Side-chain substitutions in a nanobody against acylphosphatase

The target is an acylphosphatase from Verrucomicrobiota, possibly a single domain of the full protein. Its site spans helical stretches that include Tyr19, Gln23, Ile24 and Asp64, along with loop residues such as Phe28. Every structure and binding effect described here is inferred by computation, not observed in an experiment.

Target sequence: MKAVQVFYEGRVQGVGFRYSVRQIAKGFNVTGWVRNLADGRVELQVSGEAEEVSAFLEGIRQSDLGSLIKKESENALATPPDSRCATGGGFGRDQSARQQ

The starting binder is a nanobody (VHH) of 121 residues: QVQLQESGGGVVGPGGSLRLACAFSGRTSNIWDIAWFRQTPGEERDFVAAIAWSDDSPSYGDFVEGRFTITRDNAKNTVNLQMNFLKPEDTADYYCAAFLKYSRIRFSLYWGQGTQVTVSS

The two are predicted to dock like this:
Amino acid sequence: MKAVQVFYEGRVQGVGFRYSVRQIAKGFNVTGWVRNLADGRVELQVSGEAEEVSAFLEGIRQSDLGSLIKKESENALATPPDSRCATGGGFGRDQSARQQ
Amino acid sequence: QVQLQESGGGVVGPGGSLRLACAFSGRTSNIWDIAWFRQTPGEERDFVAAIAWSDDSPSYGDFVEGRFTITRDNAKNTVNLQMNFLKPEDTADYYCAAFLKYSRIRFSLYWGQGTQVTVSS
Repeated sequence: MKAVQVFYEGRVQGVGFRYSVRQIAKGFNVTGWVRNLADGRVELQVSGEAEEVSAFLEGIRQSDLGSLIKKESENALATPPDSRCATGGGFGRDQSARQQ
Repeated sequence: QVQLQESGGGVVGPGGSLRLACAFSGRTSNIWDIAWFRQTPGEERDFVAAIAWSDDSPSYGDFVEGRFTITRDNAKNTVNLQMNFLKPEDTADYYCAAFLKYSRIRFSLYWGQGTQVTVSS
């Protein structure tokens, strides 16, 4: 299990960045959320198996979003994010998987 | 590459209706979603609605509140947004977008040119 917080700076607001991140996340076994910050940055919090989290973050960089990111800052999280708490920005964990 | 062209924008009074169309052409084999966004000057593009390519399942942004309906017309190669009960706050440039998936880690988002919707006060 790896949980990280990532801040993106650049031309990352007003361009479909959050939507694209959520769609990319569907291709990986990860859980988290993405939101805009008032200072113009985008904040991502994500958790999952270390290889899945790393592959997801690389997927963002290799997508069309990569050219919009001027700076990316990563911090470790002590507590995994809960996608159900995110207003409109949540992704991950199939609702049916919670039935296990 | 996929090509997108929006149409159907215009000026309407409060409570009125408009129907936007997004004509898609070119390479469509990698489309994952087609979506509508809207943008006012100085603001980010807000998610309005999307239709999943696999099963035509719709999804909507919270502000839609049941007023808009997204549909796909394969005979005309369009994705349409029926907008009812329009409010002045719905005034914006409306953009069609295609989200393409090429592999697990290769994705693209293509935008149309936009169509203006103005709801007069």

Numbering is sequential along each chain and follows no antibody scheme. All substitutions are in the binder, and each candidate is built on and compared with the baseline, the best design up to that point.

Candidate 1. Is the R104N variant, altered in CDR3, predicted to improve on the baseline? Result: No, it is a step backward. Binder Arg104 forms a salt bridge with target Glu52, hydrogen-bonds to the Gly27 backbone and lies against Phe28. With asparagine, no reliable pose emerges. The shorter, neutral side chain probably cannot span these partners, and the baseline stays.

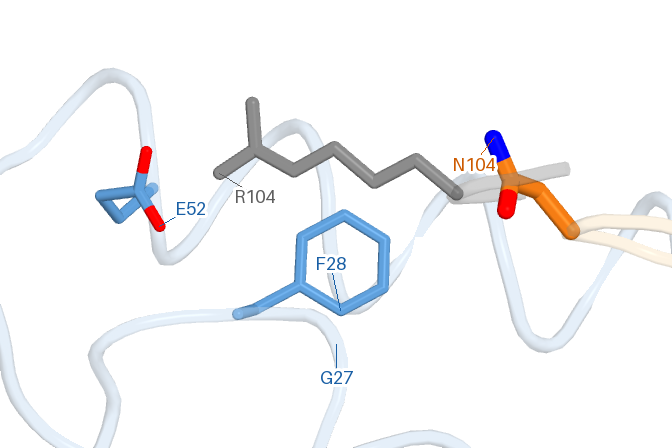
R104N beside target Gly27, Phe28 and Glu52, with the old side chain gray, the new one orange and target residues blue. In every panel, a dashed line is a polar contact in that particular model; some don't hold up in repeat predictions, and the text doesn't count them.

Candidate 2. If F99G and R104I both go into CDR3, is the modelled complex more or less stable? Result: Much less stable. Binder Phe99 rests on target Tyr19, Ser20 and Gln23, and glycine removes that ring altogether. Isoleucine at 104 can offer target Glu52 no charge. The variant has no convincing placement, and either substitution could be responsible. Neither is kept.

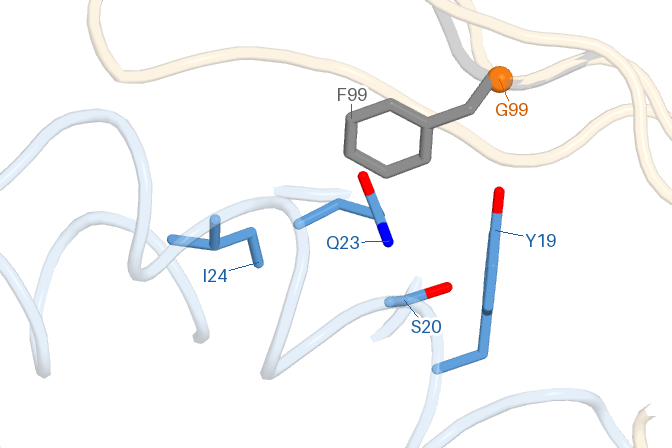
F99G near target Tyr19, Ser20, Gln23 and Ile24.

Candidate 3. If the binder carries W32Q in CDR1 and I105T in CDR3, does predicted binding get stronger? Result: Yes, it does. Binder Trp32 only grazes target Gln23 and Lys26, whereas glutamine hydrogen-bonds to the Gln23 backbone. Binder Ile105 touches target Phe28 and Gly59, and threonine touches Gly59 and Gln62. Binder Asp33 also trades its hydrogen bond to target Tyr19 for a salt bridge with Lys26. Smaller polar side chains may suit these spots, but the credit cannot be divided between them. Both enter the baseline.

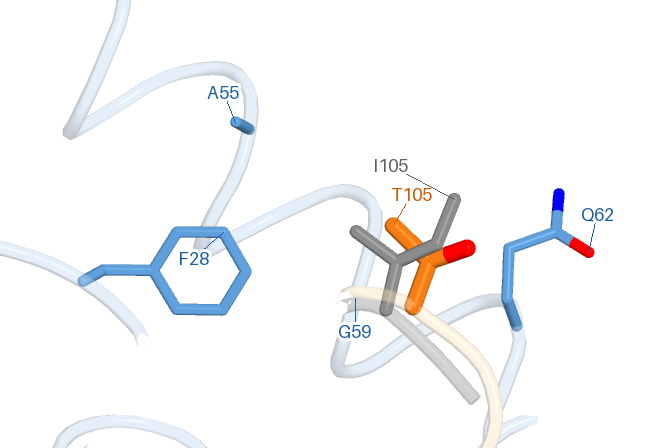
I105T among target Phe28, Ala55, Gly59 and Gln62.

Candidate 4. Does T105K in CDR3 give a better predicted binder than the baseline? Result: No, it is on par. Lysine lies against target Gly59 and Gln62 just as threonine does, and its charge finds no partner. The position seems to have room for a longer chain without rewarding it, so Thr105 remains.

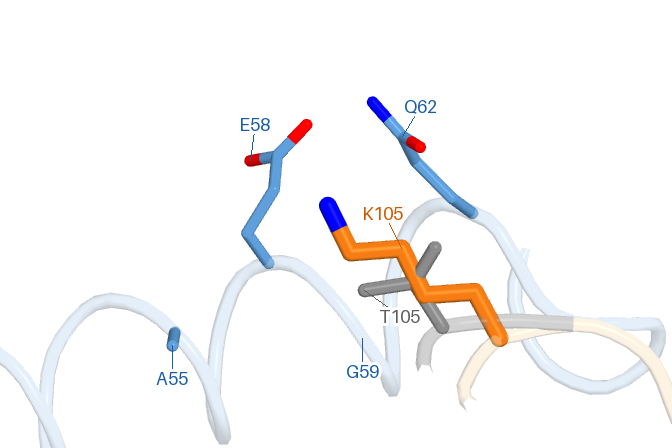
T105K near target Ala55, Glu58, Gly59 and Gln62.

Candidate 5. With F107L in CDR3, is the complex expected to be more or less stable? Result: Less stable. Binder Phe107 packs against target Ile24 and Ser63 and shares a backbone hydrogen bond with Asp64. Leucine merely brushes Gln23, Ile24 and Asp64, and binder Leu109 loses touch with target Tyr19. Being hydrophobic is apparently not enough here, and a broad ring may be needed to fill the space. Phe107 stays.

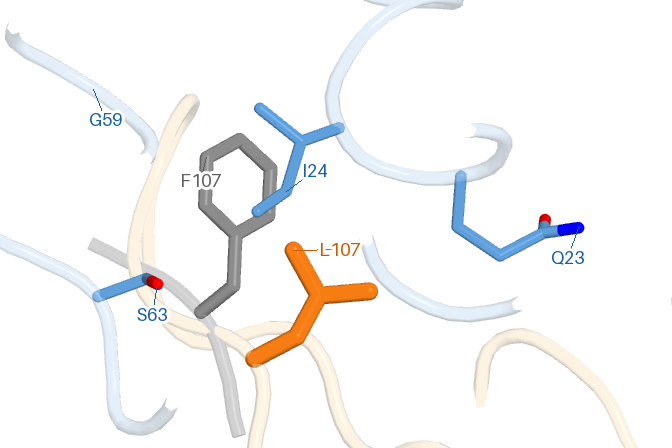
F107L among target Gln23, Ile24, Gly59 and Ser63.

Candidate 6. Does L109E in CDR3 strengthen computed binding? Result: No, it weakens it sharply. Binder Leu109 covers target Gly16 and Tyr19, while the glutamate variant cannot be placed with confidence. Burying a carboxylate against glycine and an aromatic ring is likely costly, and nearby target Asp64 may repel it. Leucine is retained.

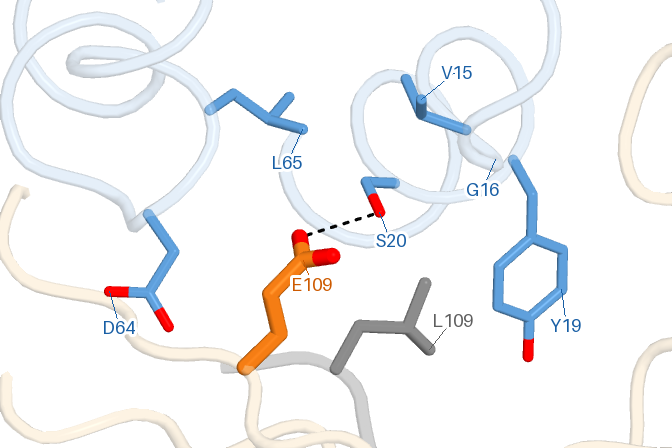
L109E near target Gly16, Tyr19 and Asp64.

Candidate 7. Is F99Q in CDR3 an improvement in predicted binding? Result: No, it falls behind the baseline. Of the ring's contacts with target Tyr19, Ser20 and Gln23, glutamine keeps only Gln23. The interface adjusts, with binder Asp33 gaining a hydrogen bond to target Gln23 and binder Ser108 losing one to target Asp64. A narrow polar chain seems a poor replacement for the flat face of Phe99, which stays.

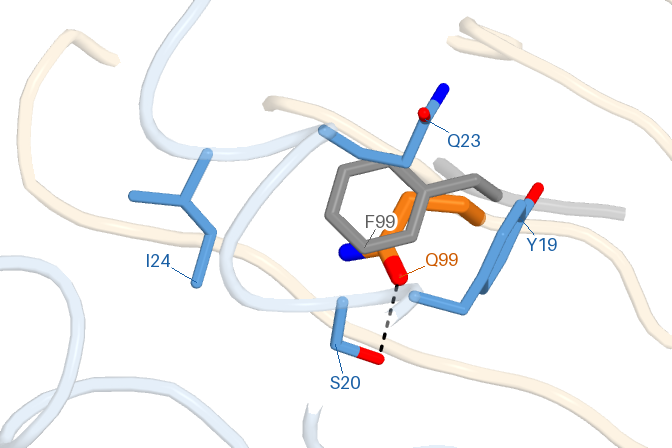
F99Q beside target Tyr19, Ser20, Gln23 and Ile24.

Candidate 8. If A35Y goes into CDR1, does the modelled complex gain or lose stability? Result: It gains stability. Alanine already touches target Tyr19, and tyrosine keeps that contact while adding a hydrogen bond to Ser20. The pose shifts, so that binder Asp33 now packs on and hydrogen-bonds to target Tyr19. The salt bridges from binder Asp33 and Glu44 to target Lys26 and Arg18, respectively, are lost. Closer engagement around Tyr19 plausibly outweighs them, and Tyr35 joins the baseline.

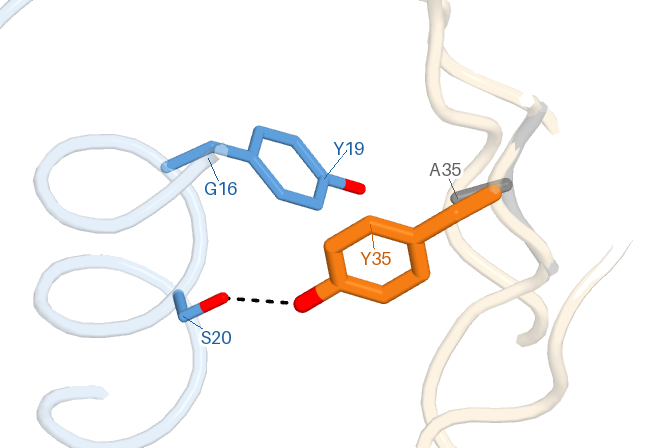
A35Y near target Gly16, Tyr19 and Ser20, with the old binder laid onto the new pose.

Candidate 9. If CDR3 carries R104L, is binding expected to get stronger? Result: No, it becomes far weaker. Leucine could in principle pack against target Phe28, but it cannot reproduce arginine's bonds to Glu52 and the Gly27 backbone, and no dependable pose is found. Together with the asparagine result, this suggests that the position needs reach and positive charge. Arg104 is kept.

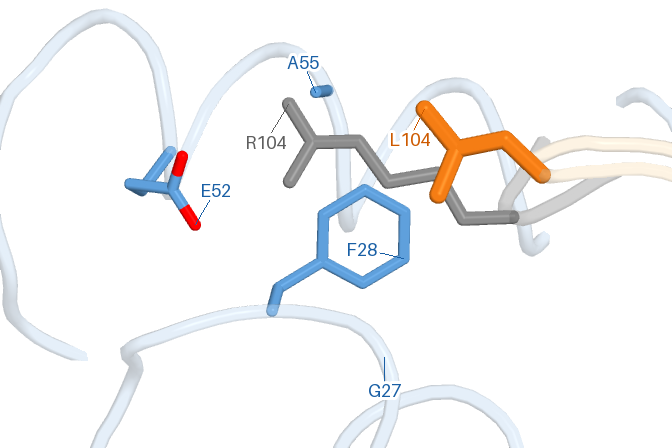
R104L near target Gly27, Phe28, Glu52 and Ala55.

Candidate 10. Is the S59R variant, altered in CDR2, predicted to outperform the baseline? Result: No, it is a large step backward. Binder Ser59 sits against target Tyr19, and arginine leaves the placement uncertain. Its bulk may crowd that ring, and its charge would come near target Arg18 and Arg22. Serine remains.

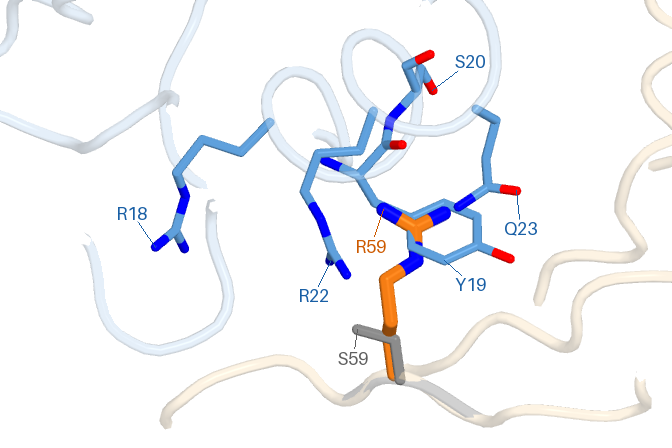
S59R near target Arg18, Tyr19 and Arg22, with the variant laid onto the earlier design's pose.

Candidate 11. With D33S in CDR1, is the computed complex more or less stable? Result: About equally stable. Serine preserves aspartate's hydrogen bond and packing with target Tyr19, though it no longer touches Gln23. Elsewhere, binder Ser54 gains a hydrogen bond to target Lys26 while binder Gln32 lets go of target Gln23. The negative charge appears dispensable in this pose, but removing it brings no advantage, so Asp33 stays.

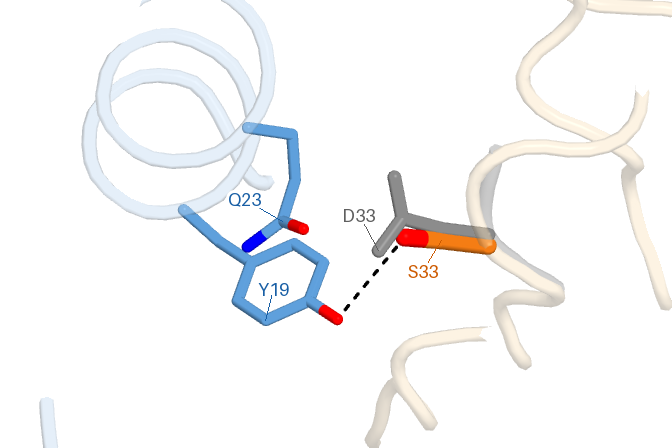
D33S beside target Tyr19 and Gln23.

Candidate 12. Do T105H and F107S together in CDR3 strengthen predicted binding? Result: No, they weaken it greatly. Binder Thr105, which by now rests on target Phe28, gives way to a histidine touching Ala55. Serine at 107 only skims target Gln62 and Ser63, losing the Ile24 packing and the backbone bond to Asp64. The leucine result makes the missing ring a likely contributor, although the two effects are not separated here. Both substitutions are dropped.

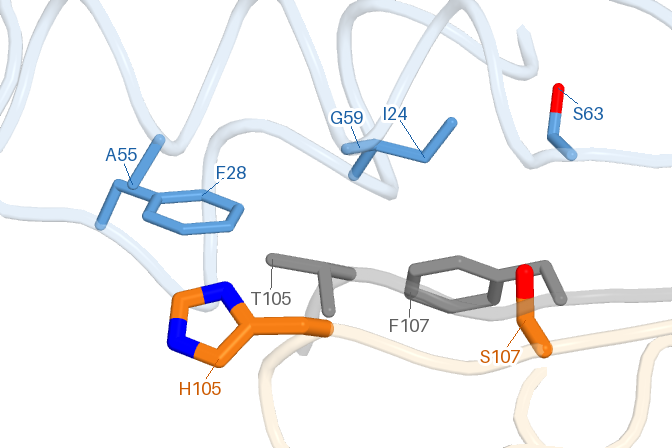
T105H and F107S among target Ile24, Phe28, Ala55, Gly59 and Ser63.

Candidate 13. Does Y35L in CDR1 improve on the baseline's modelled binding? Result: No, it is much worse. Leucine still touches target Tyr19 but cannot hydrogen-bond to Ser20. The pose moves, and binder Gln32 and Asp33 stop packing against target Gln23. Since tyrosine does better than both alanine and leucine, its ring, its hydroxyl or both probably help seat the binder. Tyr35 is retained.

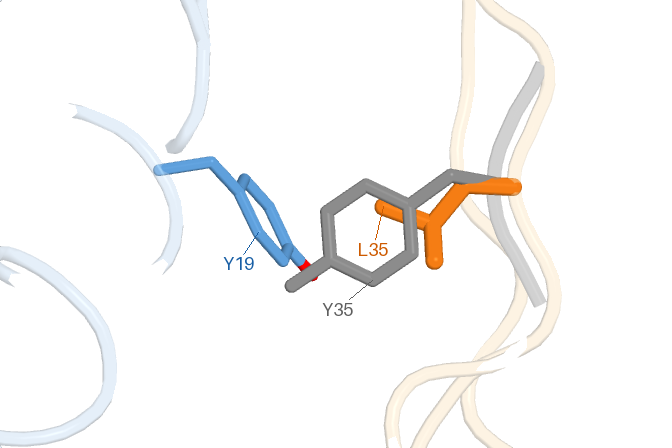
Y35L beside target Tyr19, with the old binder laid onto the new pose.

Candidate 14. If F107W goes into CDR3, is the predicted complex more or less stable? Result: Its stability is about the same. Tryptophan keeps the packing on target Ile24 and the backbone bond to Asp64, and also reaches Gln23 and Ser63. Meanwhile, binder Gln32 loses its hold on target Gln23, and binder Asp62 its salt bridge with target Arg18. Either aromatic ring seems adequate, and the baseline keeps phenylalanine.

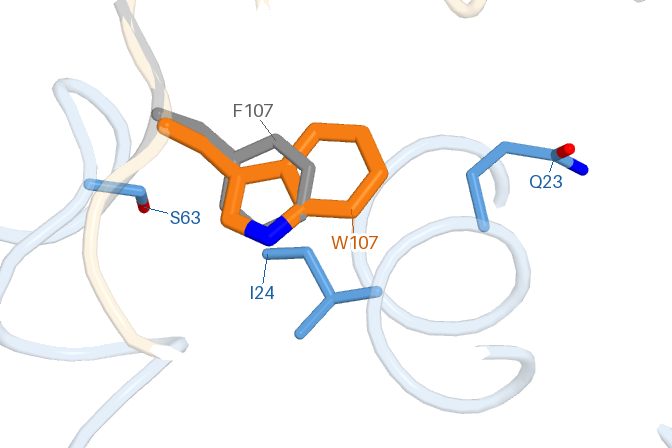
F107W among target Gln23, Ile24 and Ser63.

Candidate 15. If the binder carries K101R in CDR3, does computed binding get stronger? Result: Yes, it strengthens. Lysine has no consistent contact with the target, whereas arginine hydrogen-bonds to the backbone of target Gln23 and Ile24. The charge is unchanged, so the benefit likely comes from the guanidinium group's reach and multiple donors. In the framework, binder Arg45 gives up a hydrogen bond to target Arg11 but gains one to the Val15 backbone, plus a salt bridge with Asp64. Arg101 enters the baseline.

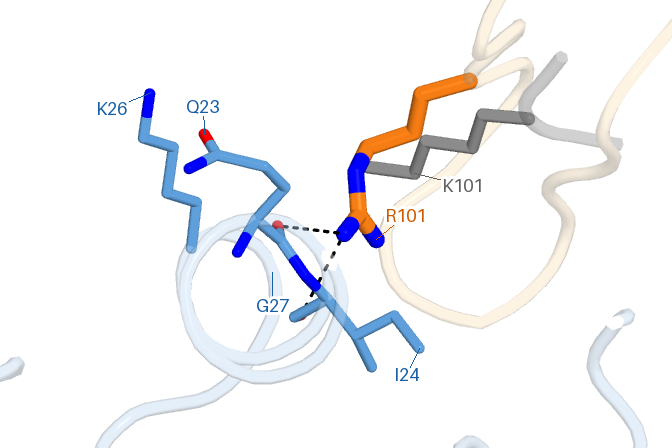
K101R near target Gln23, Ile24, Lys26 and Gly27.

Candidate 16. Is A52Y in CDR2 a predicted improvement over the baseline? Result: No, it is a major setback. Binder Ala52 makes only glancing contact with target Tyr19, and the tyrosine variant yields no trustworthy pose. The contacts do not establish why, though there may be no room for another ring. Alanine stays.

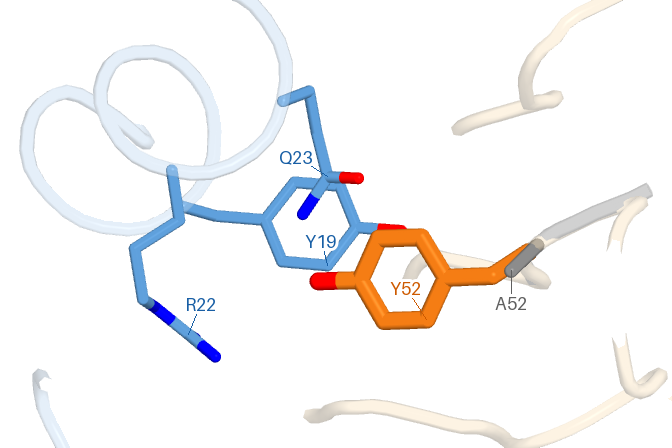
A52Y near target Tyr19, Arg22 and Gln23, with the variant laid onto the earlier design's pose.

The best design overall is candidate 15, which carries W32Q, A35Y, K101R and I105T. It is predicted to bind far better than the starting nanobody, and its interface is modelled with confidence.

Final sequence: QVQLQESGGGVVGPGGSLRLACAFSGRTSNIQDIYWFRQTPGEERDFVAAIAWSDDSPSYGDFVEGRFTITRDNAKNTVNLQMNFLKPEDTADYYCAAFLRYSRTRFSLYWGQGTQVTVSS

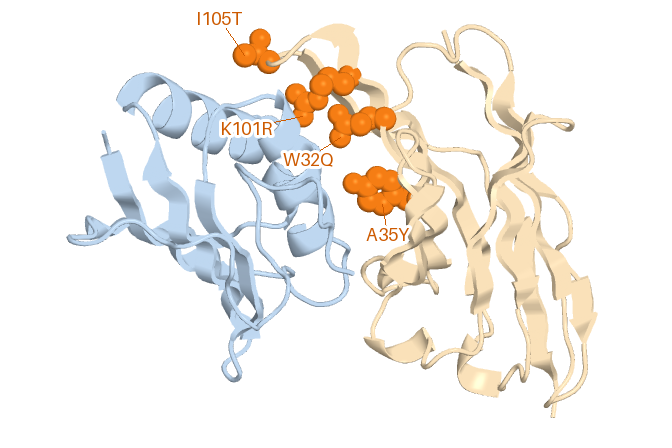
The final complex, with the target pale blue, the binder pale orange and the side chains that differ from the start shown as orange spheres.

The predictions favor a binder that closely surrounds target Tyr19. That means tyrosine at binder position 35, which also bonds to target Ser20, a small hydrogen-bonding residue at 33, and small side chains at 52 and 59. In CDR3, they favor phenylalanine at 99 and an aromatic ring at 107, both finally resting on target Ile24, with hydrophobic leucine at 109.

Arginine is preferred at binder position 104, for target Glu52 and the Gly27 backbone, and at 101, for the backbone of target Gln23 and Ile24. Gln32 and Thr105 are supported only as a pair, and 105 also tolerates lysine. Framework residues 44 to 47 contribute further contacts, including salt bridges to target Arg11 and Asp64, but no candidate tests them.

The changes to avoid, on these predictions, are replacing the rings at binder positions 35, 99 or 107 with nonaromatic side chains, putting a shorter neutral residue at 104, placing an acid at 109, and adding bulk at 52 or 59.